# Designing a minibinder for repressor protein CI

Target, repressor protein CI: MMTDEEQKKIFSNNLNKYISLSGKQQKEVAEAVGTNPSTFNMWCKGNSMPGTGKIRALADYFRIGMSDLTDLKEEKEIDAEYSDVSMKIGLTDPRFMKIILEYDKLSPDKKDLLCDFFEKFIF

Starting binder: MSRYELVVYFFYHLFRSAERAYRKAKREATGEESRELVELLGRLLDTAFELYMHARRALRRAEA

Co-folded model of the target and the binder:
């Protein structure tokens, strides 16, 4: 989150793109993801962003990836081959799978603490 | 490649893998047991995506 405003603008631009490609009105998409039209319009204007659950619902509705809403196009085109190899290594180590499953069980406070640790110390 | 970039790439692909699994489970859901799996994978996907977003923010801060 280098800037919240930059992230909101990226999301807004992508959201408007996929609404346009879908041929649906904002109201139709808002109803499909269980969001009132005024809140949805704030997302489209770049004034706010939804939480992760609503991002997933939008991605499901448009049949796209969640990162298609949150990322610039060039960020998505980074070295898929290199990243695929890294992912295979990560998924074949049971310690990583256990970490992910245990993270899901953490209280919100502990999740925040762990994420703060990643932001400050894994580098 | 920086350590931040490696972490971002790792979590990006973890999230994408979780997303593929979630989408497969959702398409194949036929009953209550499969709906429970879809819910579990959805939570896993949300978690993996949040980790990816946190890693991406950390990279952006390191580059500033």
């Amino acid at each position: 989150m280098m800037t919240d405003e930059e992230q909101k603008k990226i999301f807004s631009n992508n959201l408007n793109k996929y609404i346009s490609l879908s041929g649906k009105q904002q109201k139709e998409v808002a109803e499909a993801v269980g969001t009132n039209p005024s809140t949805f319009n704030m997302w489209c204007k770049g004034n706010s962003m939804p939480g992760t659950g609503k991002i997933r619902a939008l991605a499901d509705y448009f049949r796209i990836g969640m990162s298609d809403l949150t990322d610039l196009k060039e960020e998505k085109e980074i070295d898929a081959e290199y990243s695929d190899v890294s992912m295979k290594i990560g998924l074949t180590d049971p310690r990583f799978m256990k970490i992910i499953l245990e993270y899901d069980k953490l209280s919100p406070d502990k999740k925040d603490l762990l994420c703060d640790f990643f932001e400050k110390f894994i580098f | 490649m920086s350590r931040y970039e490696l972490v971002v790439y790792f979590f990006y692909h973890l999230f994408r893998s979780a997303e593929r699994a979630y989408r497969k489970a959702k398409r194949e859901a036929t009953g209550e047991e499969s709906r429970e799996l879809v819910e579990l994978l959805g939570r896993l996907l949300d978690t993996a995506f949040e980790l990816y977003m946190h890693a991406r923010r950390a990279l952006r801060r390191a580059e500033a």

All structures and binding effects here come from computation, not measurement.

## 1. L44F

Q: The starting design is the first reference. Its L44, in helix 2, rests against target I100. What does phenylalanine do there?

A: Predicted binding is essentially unchanged. The ring reaches target M97 and L101 as well as I100, so this hydrophobic patch seems to accept extra bulk without rewarding it. The reference stays.

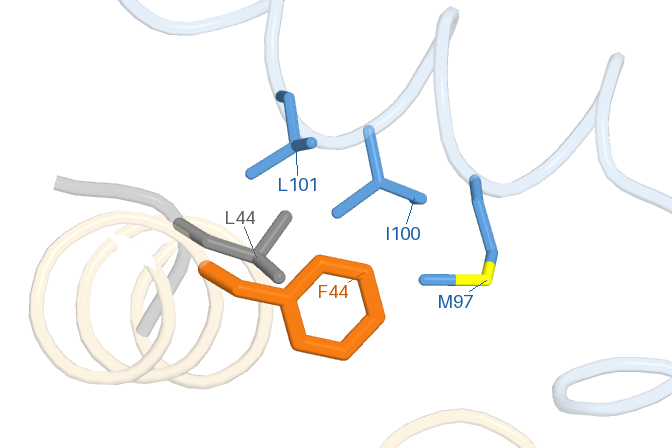
L44F beside target M97, I100 and L101, with the old side chain gray, the new one orange and target residues blue. These views use one predicted model apiece and draw its polar contacts as dashes; the discussion ignores those that don't recur across predictions.

## 2. L40A/L45I/T47V

Q: In binder helix 2, L40 has no lasting contact, L45 meets target R56 and M66, and T47 meets target Y103. How do these three substitutions fare?

A: The variant is expected to be a weaker binder and is dropped. I45 keeps its partners and V47 adds target I100 and D104, but binder E50 loses its hydrogen bond to target T52. No single substitution can be blamed from this variant alone.

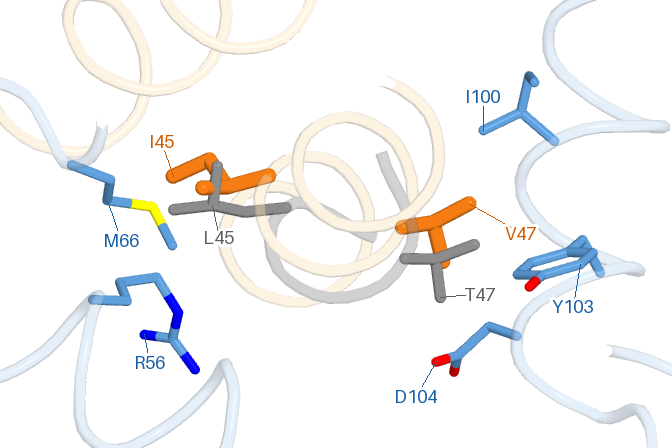
T47V and L45I with target R56, M66, I100, Y103 and D104.

## 3. Y22I

Q: Binder Y22, in helix 1, lies against target R56 and D60 and hydrogen-bonds to both. What follows from isoleucine here?

A: Y22I is predicted to weaken binding greatly, and no reliable bound structure emerges. Isoleucine has neither the ring nor the hydroxyl, which probably leaves this charged pair without a suitable partner. Y22 stays.

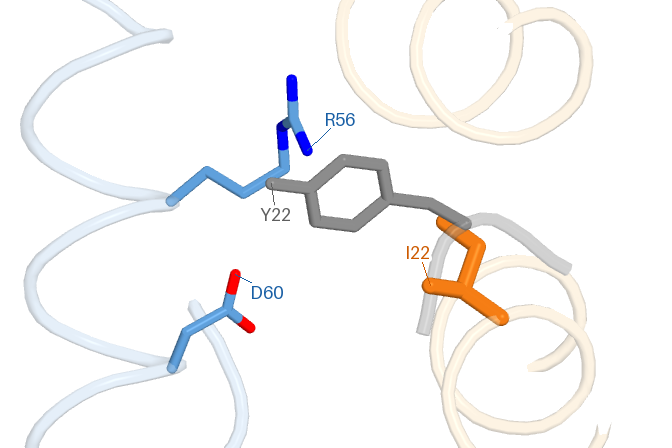
Y22I near target R56 and D60, with the variant overlaid on the reference pose.

## 4. L45I

Q: Binder L45 contacts target R56 and M66. What does its isomer do alone?

A: This variant is expected to be a weaker binder and is set aside. I45 touches the same residues, yet binder E50 again loses its hydrogen bond to target T52. Branching closer to the backbone may subtly alter how the helix sits.

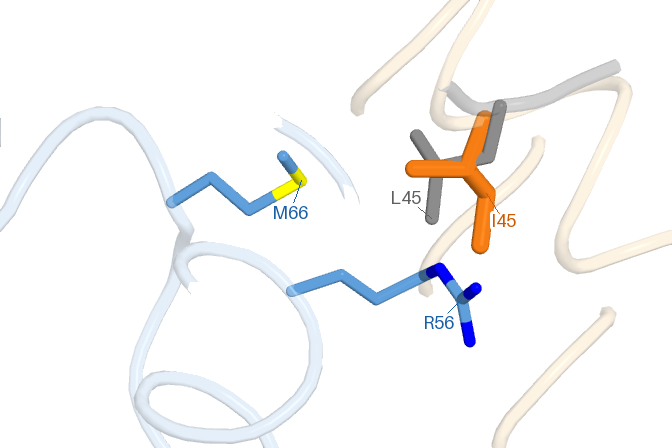
L45I against target R56 and M66.

## 5. Y22E/R43N/R60E

Q: Binder Y22 bonds to target R56 and D60, R43 grazes target D104, and R60 touches target M2 and forms a salt bridge with E75. What happens when all three change?

A: The combination is predicted to weaken binding and is not kept. The binder shifts: E22 pairs with target R56, N43 brushes target L101, and E60 turns to target T3 and the D4 backbone. Binder R23 loses its bonds to target D60 and I64. Removing positive charge near an acidic surface may contribute.

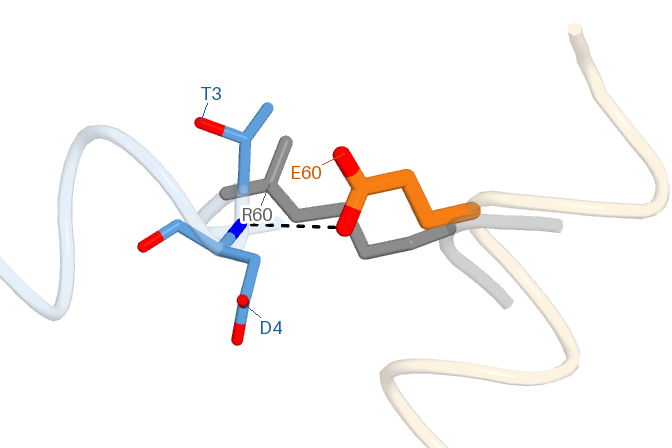
R60E near target T3 and D4, with the old binder overlaid on the new pose.

## 6. L45M/F49D/A58G

Q: Along binder helix 2, L45 meets target R56 and M66, F49 sits among target I55, M66 and T70, and A58 touches target E119. What is the effect of this trio?

A: A much weaker binder is expected, with no trustworthy placement on the target, so the reference holds. Aspartate in a largely hydrophobic pocket is a plausible cause, though glycine may also loosen the helix.

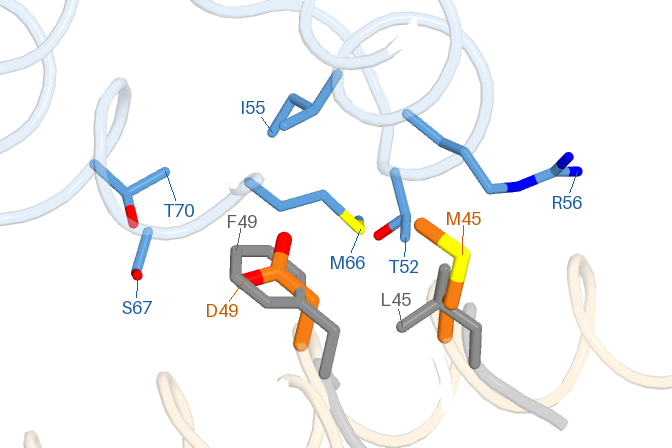
F49D and L45M overlaid on the reference pose, with target T52, I55, R56, M66, S67 and T70.

## 7. R3K/E19P/H54Y

Q: Binder R3 touches target F123, E19 meets target G65 and bonds to the M66 backbone, and H54 meets target C115 and bonds to E119. How does this variant compare?

A: It is predicted to weaken binding sharply, leaves the complex uncertain, and is discarded. Proline cannot donate a backbone hydrogen bond and may disrupt helix 1, but its effect is not isolated.

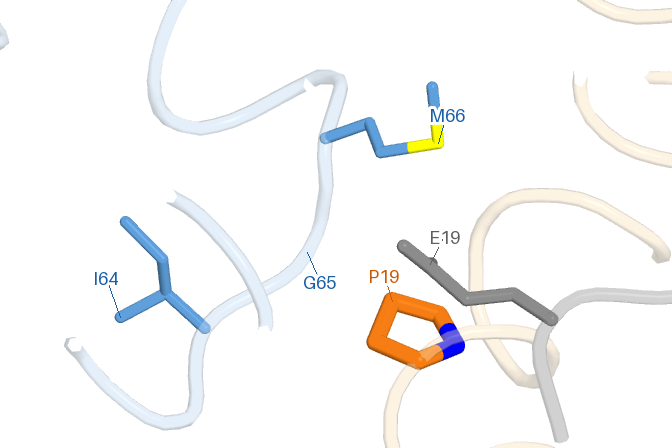
E19P overlaid on the reference pose, near target I64, G65 and M66.

## 8. L6E

Q: Binder L6, in helix 1, makes no persistent target contact. What does a negative charge do here?

A: Binding is predicted to stay about level. E6 only skims target Y82, apparently too little to matter, and the reference stands.

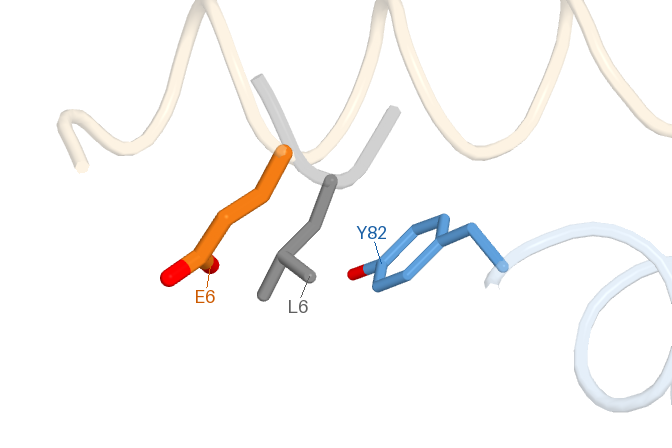
L6E near target Y82.

## 9. D46E

Q: Binder D46, in helix 2, touches target T52 and forms a salt bridge with target R56. What does one more methylene do?

A: The variant is expected to bind about as well and is not adopted. E46 preserves both interactions, suggesting that either acid can reach the arginine.

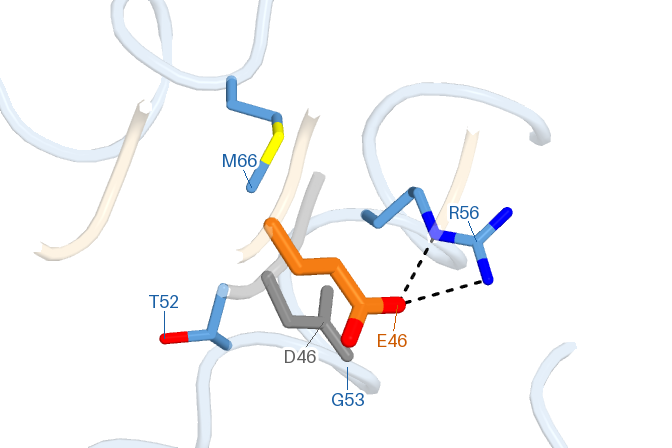
D46E with target T52, G53, R56 and M66.

## 10. E63R

Q: Binder E63, at the end of helix 2, has no regular partner on the target. What comes of reversing its charge?

A: E63R is predicted to strengthen binding and becomes the reference. R63 merely grazes target I78, so direct contact explains little. Binder F49 and Y52 gain target S67, while binder R56 gives up target Q7, T70 and D71 and pairs with D79. Positive charge may better suit this acidic stretch of the target.

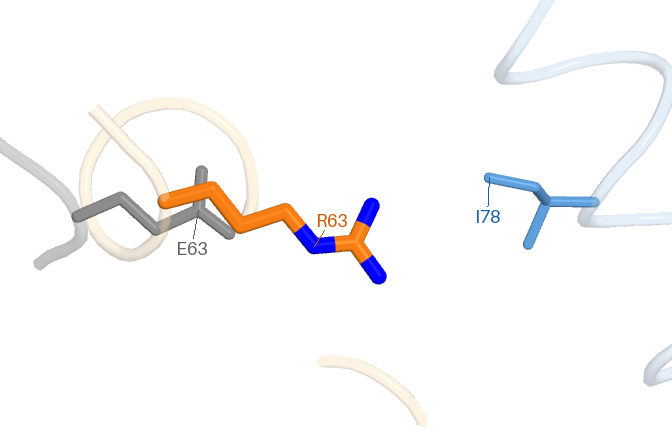
E63R near target I78.

## 11. T47E

Q: In the new reference, binder T47 lies against target I100 and hydrogen-bonds to D104. What does glutamate do in its place?

A: Little change in binding is predicted, and T47 stays. The binder shifts and E47 has no stable partner, so the threonine's contacts appear dispensable.

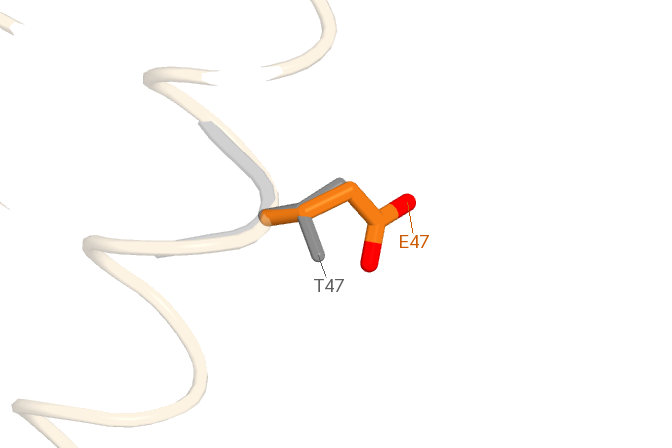
T47E, with the old binder overlaid on the new pose and no target residue near enough to draw.

## 12. F49W

Q: Binder F49 is now surrounded by target T52, I55, M66, S67 and T70. How does a larger ring fare?

A: The variant is expected to be a far weaker binder and is rejected. W49 keeps all those neighbors except S67, while binder Y52 also loses target S67 and binder M53 loses target Q7. The pocket probably fits phenylalanine closely, so tryptophan displaces nearby side chains.

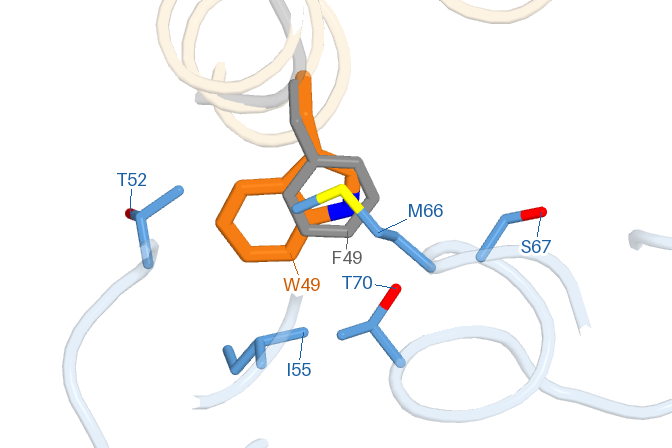
F49W among target T52, I55, M66, S67 and T70.

## 13. A58R

Q: Binder A58 no longer holds a consistent target contact. What does arginine bring to this part of helix 2?

A: Predicted binding hardly moves, so the reference remains. R58 forms a salt bridge with target E119, but binder R56 loses its bridge to target D79, and the two may offset each other.

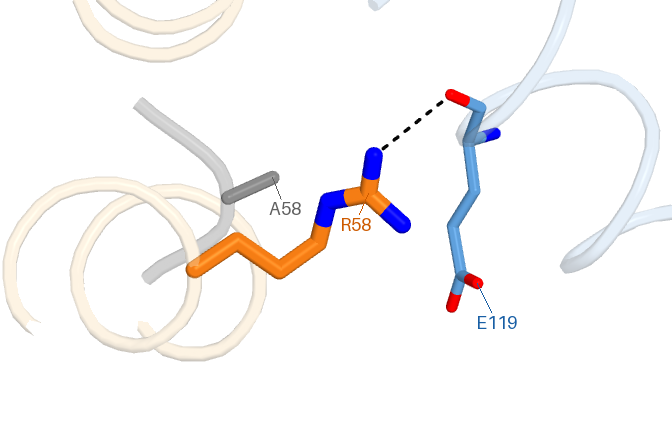
A58R beside target E119.

## 14. M53F

Q: Binder M53, in helix 2, touches target Q7 and T70. What happens with an aromatic side chain?

A: Neither a stronger nor a weaker binder is expected, and M53 stays. F53 adds target M49, but binder F49 loses target T52 and S67, perhaps trading one patch of packing for another.

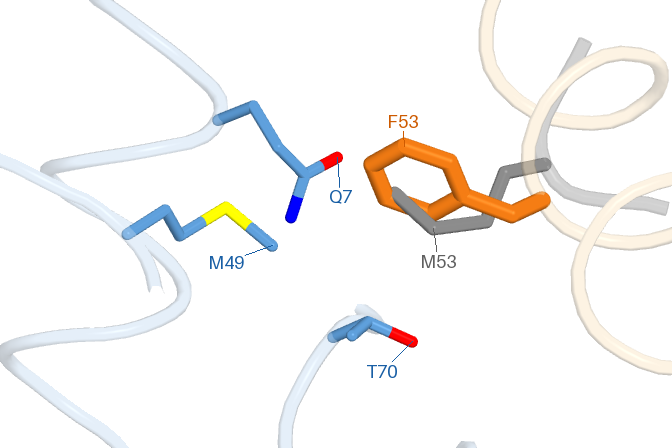
M53F with target Q7, M49 and T70.

## 15. R56Q

Q: Binder R56, in helix 2, forms salt bridges with target E75 and D79. What does neutral glutamine do?

A: R56Q is predicted to weaken binding and is dropped. Q56 only brushes target M2 and Q7, and binder Y52 loses its packing against target S67 and D71. The acidic pair likely needs a long, positively charged partner.

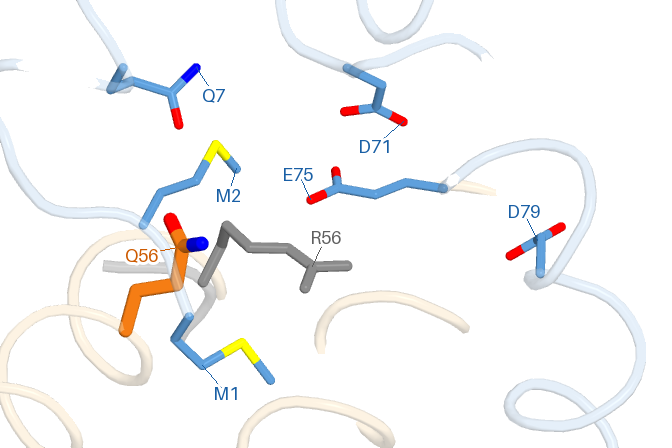
R56Q with target M1, M2, Q7, D71, E75 and D79.

## 16. F11E/Y12L/L51F

Q: Binder F11 skims target I100, Y12 rests on target D79, and L51 meets target Y103. What results from replacing all three?

A: Binding is expected to be about the same, leaving the reference in place. In a shifted pose, L12 keeps target D79, while E11 and F51 have no lasting contacts. These positions seem tolerant, though opposing effects could cancel.

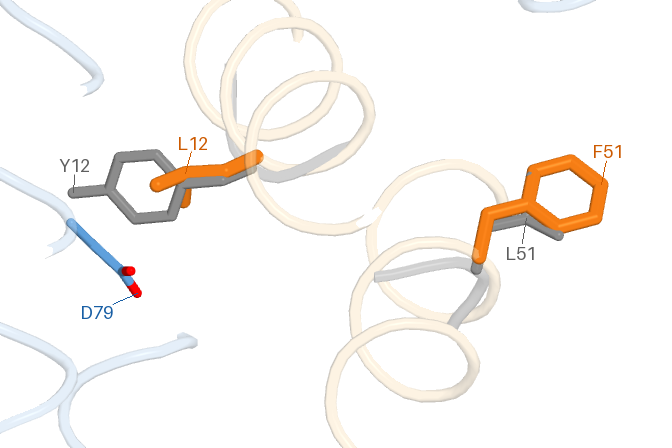
Y12L and L51F with target D79, the old binder overlaid on the new pose.

## 17. R23L/D46Y/T47E

Q: Binder R23 bonds to target D60 and the I64 backbone, D46 pairs with target R56, and T47 bonds to target D104. How does this set perform?

A: A weaker binder is expected, and the set is not kept. The binder moves, placing L23 by target G65, Y46 by target T52 and G53, and E47 by target L101. Binder Y22 also loses target R56. Since T47E alone changes little, the two lost salt bridges are the likelier cause.

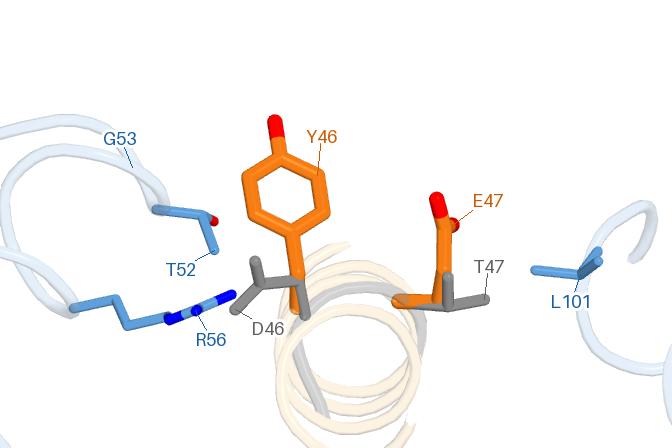
D46Y and T47E with target T52, G53, R56 and L101, the old binder overlaid on the new pose.

## 18. Y12K/H13N/D46Y

Q: Binder Y12 touches target D79, H13 bonds to target S86 and the S83 backbone, and D46 pairs with target R56. What do these substitutions do together?

A: They are predicted to weaken binding severely and are discarded. K12 pairs with target D71, N13 touches target S83 without the hydrogen bonds, and Y46 keeps only target T52. In both D46Y variants, target R56 loses its salt bridge and its hydrogen bond from binder Y22, which makes D46Y suspect without isolating it.

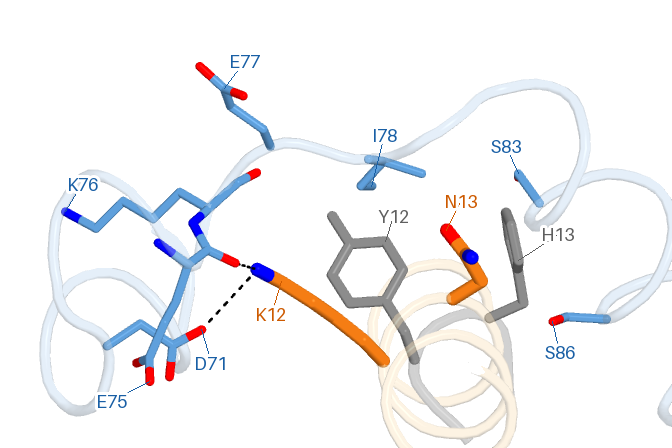
H13N and Y12K with target D71, E75, K76, E77, I78, S83 and S86.

## 19. L6R/H13N/A58R

Q: Binder L6 and A58 lack lasting contacts, while H13 bonds to target S83 and S86. What does this combination do?

A: The variant is expected to be a stronger binder and becomes the reference. R6 lies against target F123, and N13 bonds to the target D84 backbone and touches M87. R58 meets target C115 and forms salt bridges with D112, D116 and E119. That charge match is a plausible contributor, but A58R alone changes little, so the credit belongs to the combination.

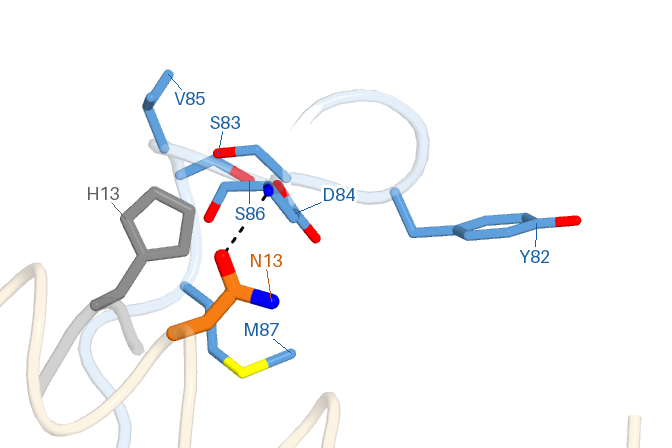
H13N beside target Y82, S83, D84, V85, S86 and M87.

## The resulting design

The best design carries L6R/H13N/A58R/E63R and is expected to be a much stronger binder than the starting one.

Final binder: MSRYERVVYFFYNLFRSAERAYRKAKREATGEESRELVELLGRLLDTAFELYMHARRRLRRARA

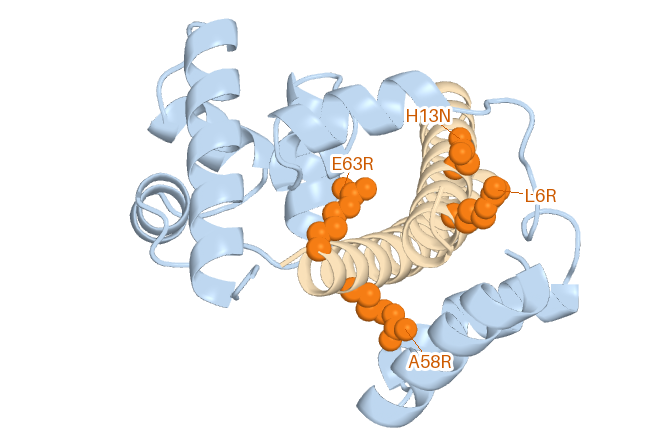
The final complex, with the target pale blue, the binder pale orange and the substituted side chains as orange spheres.

## What this target wants

The predictions favor closely fitted hydrophobic side chains around target M66: phenylalanine at binder 49 and leucine at 45. Binder F10 and L14 cover a second hydrophobic patch around target F96, though neither is varied here.

At target R56 and D60, they favor tyrosine at binder 22 and, on less direct evidence, arginine at 23 and either acid at 46. The target's acidic stretches suit positive charge: binder R56 and R60 serve target D71, E75 and D79, with R63 nearby. Binder R58 faces target D112, D116 and E119, with a predicted gain only alongside R6 and N13. Binder positions 44, 47 and 53 tolerate the single substitutions tried.

The predictions argue against tryptophan at binder 49, isoleucine at 22 or 45, and glutamine at 56. From combined variants, they also caution against aspartate at 49, tyrosine at 46, and proline or glycine within the helices.